# A helical minibinder against a predicted transcriptional regulator

The starting design is an 88-residue minibinder that lays helices 1 and 3 against a predicted transcriptional regulator from Eubacteriales. All structures here, and every gain, loss or tie in affinity, come from computation rather than measurement.

Target sequence, possibly one domain of the protein: MKTVNPYHYVTNCISGKWKMTLLHHIHHYGKIRFNETKKTLGVSEKVLSQQLKELARDGLVERIQYNTIPLKVEYILTPAGEDLIPALDILYIWSVRRLAALNMPIDPDAFKVHTELKYEDQLMDIMDTYMKKHVSEDGDASEKEPDSGSDGTSASH

Starting binder: SERYEELRRVFHEFFRHFQAMLASKDPEAREREAEKIIKLFAAVEDPAIRERLAFYVEFLYNIVERSGKPAYAPIVEALREAIEVLRR

Structure prediction before any mutation:
Amino acid sequence: MKTVNPYHYVTNCISGKWKMTLLHHIHHYGKIRFNETKKTLGVSEKVLSQQLKELARDGLVERIQYNTIPLKVEYILTPAGEDLIPALDILYIWSVRRLAALNMPIDPDAFKVHTELKYEDQLMDIMDTYMKKHVSEDGDASEKEPDSGSDGTSASH
Amino acid sequence: SERYEELRRVFHEFFRHFQAMLASKDPEAREREAEKIIKLFAAVEDPAIRERLAFYVEFLYNIVERSGKPAYAPIVEALREAIEVLRR
């Protein structure tokens, strides 16, 4: 059995202009419909169809067809797709900070899911995780504390 | 955690005011929401909460400021002031 480079695998899963946006969009709303998503994102039918097909091929989304008139098709995240979302959120935060540091323009409409009220709790959790890992270390992380003892002790007893 | 719940509550209230500014075309309504944000953040005493709020607000600030949309200019200024209050 051939081994797989994990970076090649994840690159293949998320490559494409709209894949990360689609994953976040489905995560935020729980499900999406093709025609509504095409209009909301302003993406061509051909591109949207191909990228949803690739996401489904990779097991990140599931296409659900309902027996209704007219025909109803929806897309949801699989458990693997949901598990990927926190990693994509970290990449998004990194990208915004990087673009700002480079004075590059940011398209707020391409990622409006992150600025919507319904997403705010998830955004807070990911931002806090990112801050603890990547930002709070800009202080005196190498400073030696000779006698810190139990500095977290409060006067609770 | 009790600190996280206070952070969550303050951020939710901030976020409602922020969304109201984005939705409004009335300059006076936007200024009232901005003043509410300033008052809200000025009342936060815990430095760890202030630091986390500033990080969250700066993320939003970067998005609206780097968009270059003229309609966002008052919102950009309100967020800049809000970050200054948190970092005093």
């Amino acid at each position: 059995m051939k081994t797989v480079n994990p970076y090649h695998y994840v690159t293949n899963c998320i490559s494409g202009k709209w894949k990360m946006t689609l994953l976040h969009h489905i995560h935020h709303y729980g499900k999406i419909r093709f025609n509504e998503t095409k209009k909301t994102l302003g993406v061509s039918e051909k591109v949207l169809s191909q990228q949803l097909k690739e996401l489904a091929r990779d097991g990140l989304v599931e296409r659900i067809q309902y027996n209704t008139i007219p025909l109803k098709v929806e897309y949801i995240l699989t458990p693997a797709g949901e598990d990927l979302i926190p990693a994509l959120d970290i990449l998004y935060i990194w990208s915004v900070r990087r673009l700002a540091a480079l004075n590059m323009p940011i398209d707020p409409d391409a990622f409006k899911v992150h600025t919507e009220l319904k997403y705010e709790d998830q955004l807070m959790d990911i931002m806090d995780t990112y801050m603890k890992k990547h930002v709070s270390e800009d202080g005196d992380a190498s400073e030696k504390e000779p006698d810190s003892g139990s500095d977290g002790t409060s006067a609770s007893h | 955690s009790e600190r996280y719940e206070e952070l969550r509550r303050v951020f939710h209230e901030f976020f409602r005011h922020f969304q109201a500014m984005l939705a409004s075309k009335d300059p006076e309504a936007r200024e009232r929401e901005a003043e509410k944000i300033i008052k809200l953040f000025a009342a936060v005493e815990d430095p760890a909460i202030r630091e986390r709020l500033a990080f969250y607000v700066e993320f939003l600030y970067n998005i609206v400021e780097r968009s270059g949309k003229p309609a966002y200019a008052p919102i950009v200024e309100a967020l800049r002031e809000a970050i200054e209050v948190l970092r005093r």

On binder helix 1, Y4, L7, R8 and F11 gather around target M124, while R8 and H12 make polar contacts with target D121. On helix 3, F55, Y56 and F59 cover target M127, and R52 pairs with target D128. Further along, binder R66 hydrogen-bonds to the backbone of the target loop spanning N103 to I106.

Each variant is built from the running best and compared with it. All mutations are in the binder, and target residues are identified as such.

## The aromatic contacts

The first variant, F11→K with F59→I, is expected to reduce affinity. F11 lay against target M124, and F59 reached target Y92, I93, V96, L123 and M127. The variant cannot be placed reliably, so its contacts are unknown. A charge on a nonpolar surface and a smaller side chain in a broad patch are both plausible liabilities.

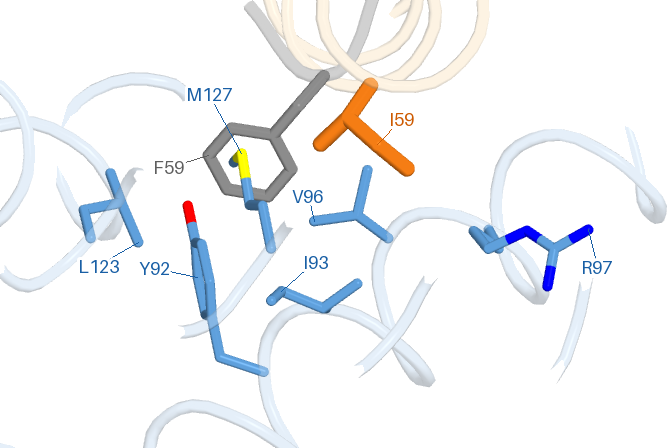
Binder F59→I near target Y92, I93, V96, L123 and M127, with the old side chain gray, the new one orange and target residues blue. These views use one predicted model apiece and draw its polar contacts as dashes; only those that persist from model to model count as bonds in the text.

F15→Y with R52→F leaves predicted affinity about the same. Tyrosine keeps most of the packing of F15 and adds hydrogen bonds to the backbone of target H114 and T115. F52 gives up the salt bridge to target D128 but spreads over target M124, M127, D128 and M131. Gains and losses may cancel, and the starting design stays.

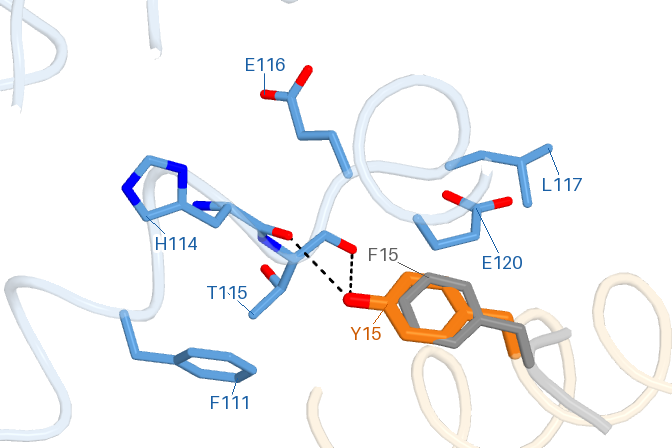
Binder F15→Y beside target H114, T115, L117 and E120.

## The rim and the target loop

Y4→Q with A42→S is expected to enhance affinity. Y4 packed against target M124 and hydrogen-bonded to target D125, whereas Q4 only grazes target D128. Position 42, on helix 2, has no lasting target contact in either form. The contacts do not explain the gain, but both mutations enter the running best.

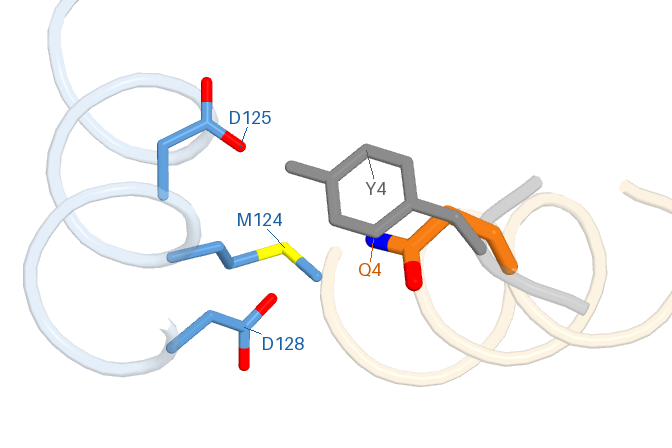
Binder Y4→Q near target M124, D125 and D128.

Predicted affinity is far lower with R3→K and R66→V. R3 had no persistent partner, but R66 lay along target A100, N103, P105 and I106 and hydrogen-bonded to the loop backbone. No dependable pose emerges. Valine lacks arginine's reach and side-chain donors, making it the likelier cause, although the pair is not separated.

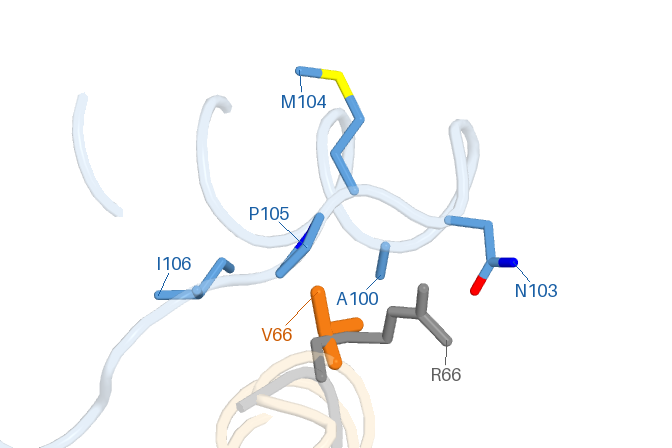
Binder R66→V beside target A100 and the loop from N103 to I106.

## The acidic patch

R52→L with E58→D is predicted to diminish binding sharply. R52 paired with target D128 and rested on target M131, while E58 only brushed target R97. The new complex is too uncertain to read. Losing the salt bridge is an incomplete explanation, since the F52 variant lost it too and held level. Leucine may cover less surface, or aspartate, a poor helix former, may unsettle helix 3.

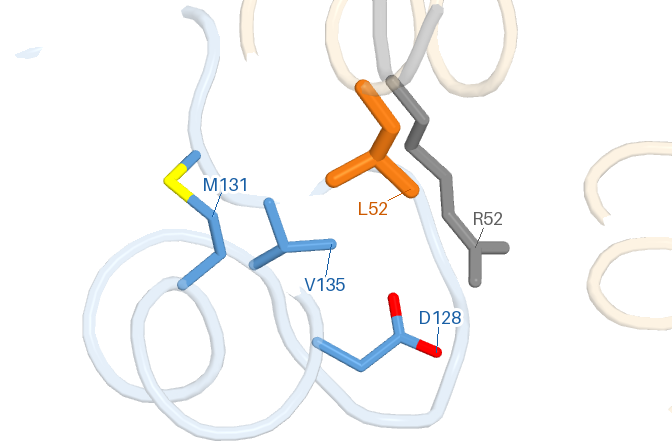
Binder R52→L near target D128, M131 and V135.

The variant carrying H12→R and R52→K outperforms the running best in silico. Position 12 stays against target E120 and trades its hydrogen bond to target D121 for a salt bridge. K52 keeps target M131 but loses target D128, which binder R8 picks up. Rearranged charge pairing may account for the gain, despite some lost packing elsewhere. Both mutations are carried forward.

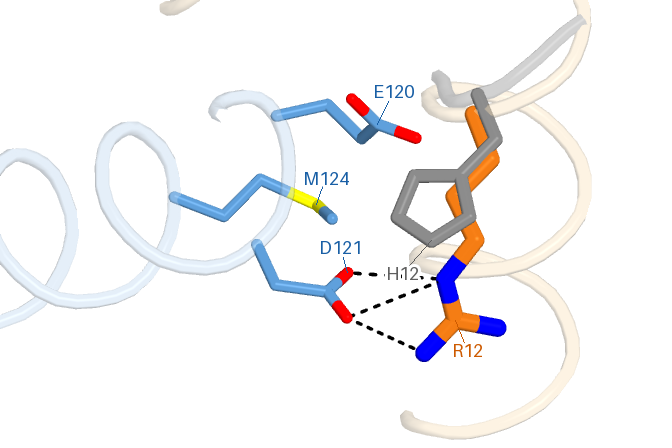
Binder H12→R beside target E120, D121 and M124.

## Around target P108 and M124

L60→H with I63→L is expected to hurt binding. Position 60 only skims target L123 before and after. I63 touched target V96 and P108, but leucine retains only V96. The binder shifts, losing the salt bridge from R8 to target D128 and the packing of F11 on target L123. The altered branching at 63, or a polar ring at 60, may disturb the fit.

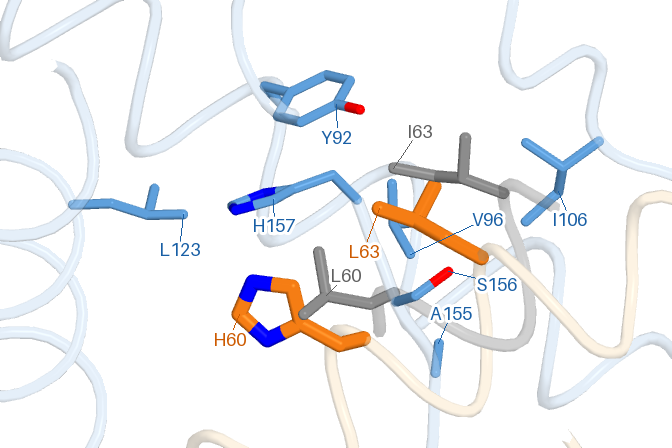
Binder I63→L and L60→H near target Y92, V96, I106 and L123.

With R8→K and S67→W, predicted affinity falls steeply. R8 lay across target M124 and paired with target D125 and D128, while S67 sat against target P108. The variant has no trustworthy placement. Lysine keeps the charge but may span two carboxylates less well, and tryptophan may be too bulky for the serine's site.

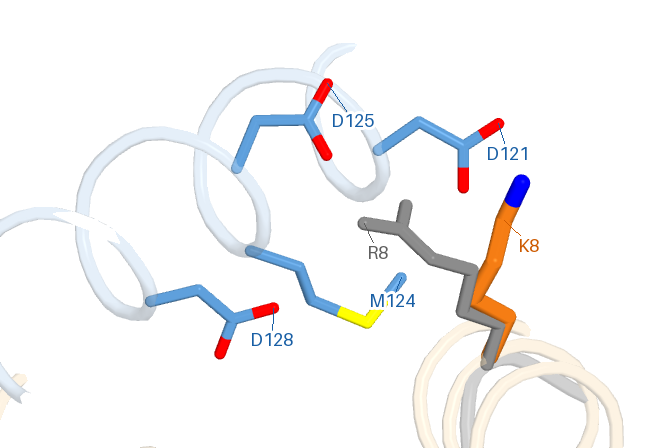
Binder R8→K, with the variant laid onto the earlier design's pose, near target D121, M124, D125 and D128.

L7→F with F11→H underperforms by a wide margin in silico. F7 packs on target M124, which leucine only grazed. H11 keeps target E120 and M124 but loses target L123, as does binder F59. Binder R8 and Y56 also lose polar bonds to target D128, though K52 gains one. A smaller, more polar ring at 11 probably suits this nonpolar surface poorly, but F7 may share responsibility.

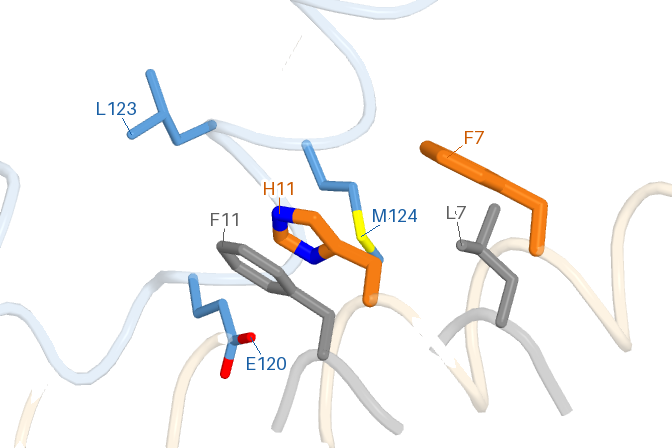
Binder F11→H and L7→F beside target E120, L123 and M124.

## From target M131 to F111

R12→H with F55→G is predicted to boost binding. The restored histidine hydrogen-bonds to target D121 in place of a salt bridge and adds packing on target L117. F55 covered target R97, M127, Y130, M131 and V135, whereas glycine scarcely reaches M131.

The binder settles into a different pose. R8 loses its salt bridges to target D125 and D128, but L7 gains target M124, F11 gains target M127 and F15 gains target F111. Removing the ring may let the helices seat better, although neither mutation is tested alone. This variant becomes the running best.

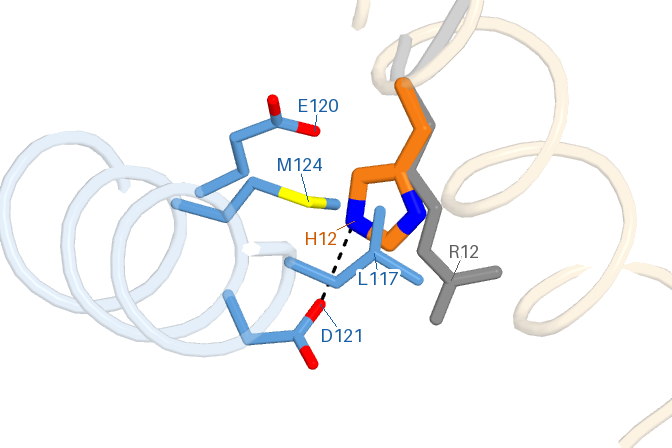
Binder R12→H, with the old binder laid onto the new pose, near target L117, E120, D121 and M124.

E51→A with L60→F makes no appreciable difference to predicted affinity. Position 51 has no stable target contact either way. L60 now lies against target F111, and phenylalanine keeps that contact while adding target M127. Binder L22 gains target F111 as F18 loses it, and Y72 loses its hydrogen bond to target K112. The site appears to accept a larger hydrophobe without net benefit, and the running best is unchanged.

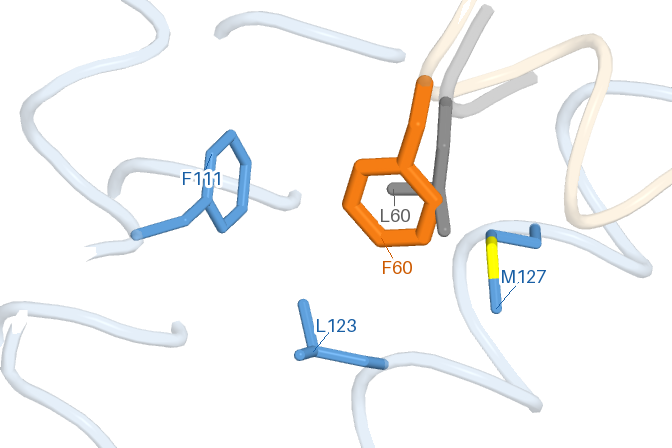
Binder L60→F beside target F111, L123 and M127.

L7→R with L22→Y is expected to reduce affinity greatly. R7 keeps target M124 and adds a salt bridge to target D128, while Y22 touches target P108 and K112 just as leucine did. However, the pose shifts. Binder R66 loses its packing on target P105, and Y72, on helix 4, loses packing on target D109 and its hydrogen bond to target K112. These more distant losses may outweigh the added charge pair.

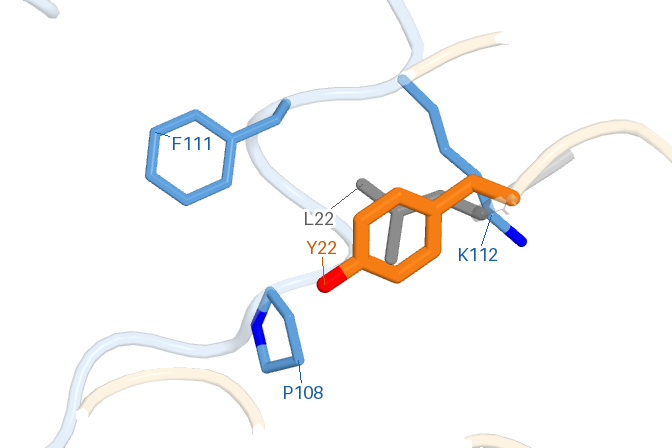
Binder L22→Y near target P108, F111 and K112.

## The carboxylates and their nonpolar neighbors

Predicted affinity is lower for H12→R with K52→R. R12 keeps target L117 but forms a salt bridge with target E120 in place of histidine's hydrogen bond to target D121. Both lysine and arginine at 52 pair with target D128. Binder L22 gains target F111, while Y72 again loses its bond to target K112. H12→R was part of an earlier gain, so its value may depend on the pose and the accompanying mutation.

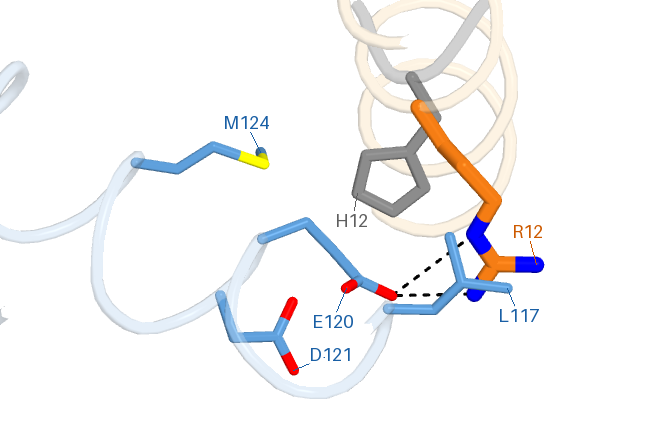
Binder H12→R beside target L117, E120, D121 and M124.

F15→L with L60→P is expected to hurt binding severely. F15 spanned target F111, E120 and L123, and L60 also met target F111. No reliable complex is predicted. Leucine offers less surface than the ring, and proline lacks the backbone NH that a helix needs, so packing and fold may both suffer.

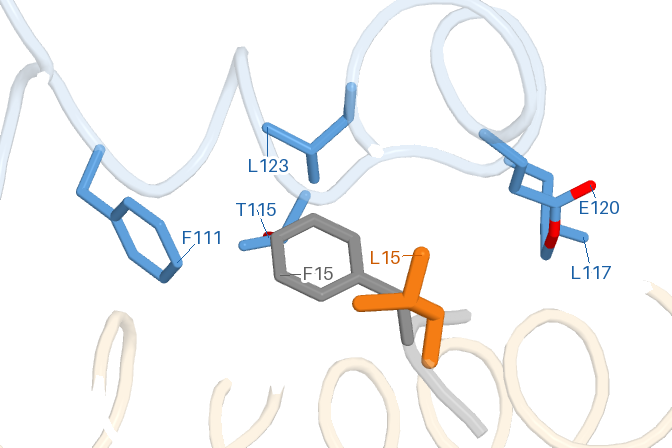
Binder F15→L among target F111, T115, L117, E120 and L123.

The combination of F59→H and R66→M is predicted to diminish binding markedly. F59 sat against target A100, M127 and Y130, while R66 hydrogen-bonded to target N103 and rested on target P105. The variant's placement is uncertain. Histidine brings polarity to a largely nonpolar patch, and methionine, though long, cannot supply arginine's hydrogen bonds. Either could explain the drop.

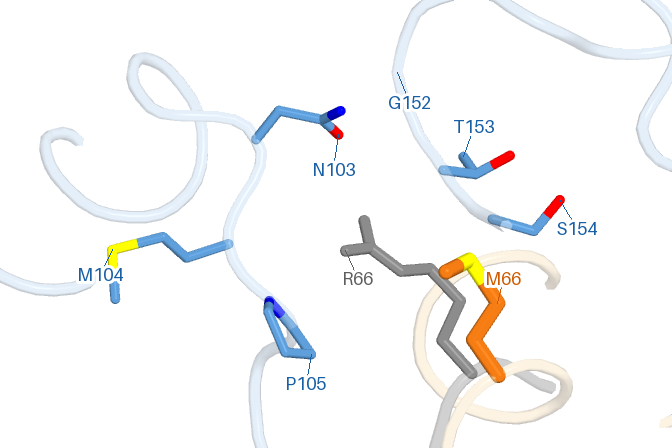
Binder R66→M, with the variant laid onto the earlier design's pose, near target N103, M104 and P105.

F59→I with L60→N gives much lower predicted affinity. These neighbors covered target A100, M127, Y130 and F111, and the variant yields no credible pose. Isoleucine removes the flat aromatic face, while asparagine puts a polar amide where leucine met target F111. Together they probably weaken the nonpolar center of the interface.

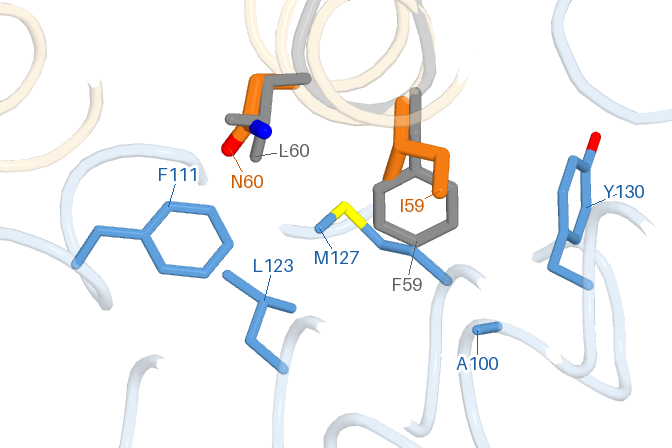
Binder F59→I and L60→N, with the variant laid onto the earlier design's pose, near target A100, F111, L123, M127 and Y130.

## The resulting interface

The best design overall is the one produced by R12→H with F55→G. It differs from the start by Y4→Q, A42→S, R52→K and F55→G. Its predicted affinity is far higher than the starting design's, and its interface is modelled with confidence.

Final binder: SERQEELRRVFHEFFRHFQAMLASKDPEAREREAEKIIKLFSAVEDPAIREKLAGYVEFLYNIVERSGKPAYAPIVEALREAIEVLRR

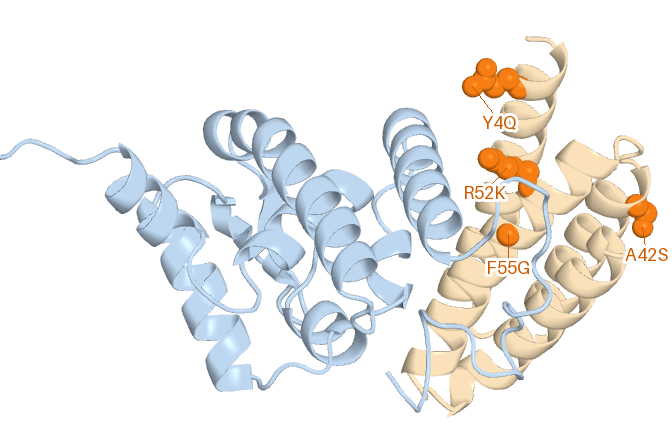
The whole final complex, with the target pale blue, the binder pale orange and side chains that differ from the start shown as orange spheres.

The predictions favor a broad nonpolar center. Binder F11, Y56 and F59 cover the surface around target M124 and M127, while F15, F18, L60 and I63 surround target F111. Aromatic rings appear to suit positions 11, 15 and 59, and either leucine or phenylalanine suits 60. L7 and L22 extend the packing to target M124 and P108, respectively, and position 55 needs no large side chain in this pose.

At the edges, the predictions favor basic or hydrogen-bonding groups. Binder R8 and H12 meet target D121, K52 and Y56 meet target D128, and R66 holds target N103. Binder K69 pairs with target D107 and D109, and Y72 bonds to target D109 and K112.

Because mutations came in pairs, the cautions for individual positions are inferences. The predictions argue against smaller or more polar residues at 11 and 59, polar residues or proline at 60, loss of the hydrogen-bonding arginine at 66, and extra bulk at 22 or 67. They favor an added contact or salt bridge only when the rest of the interface remains well seated.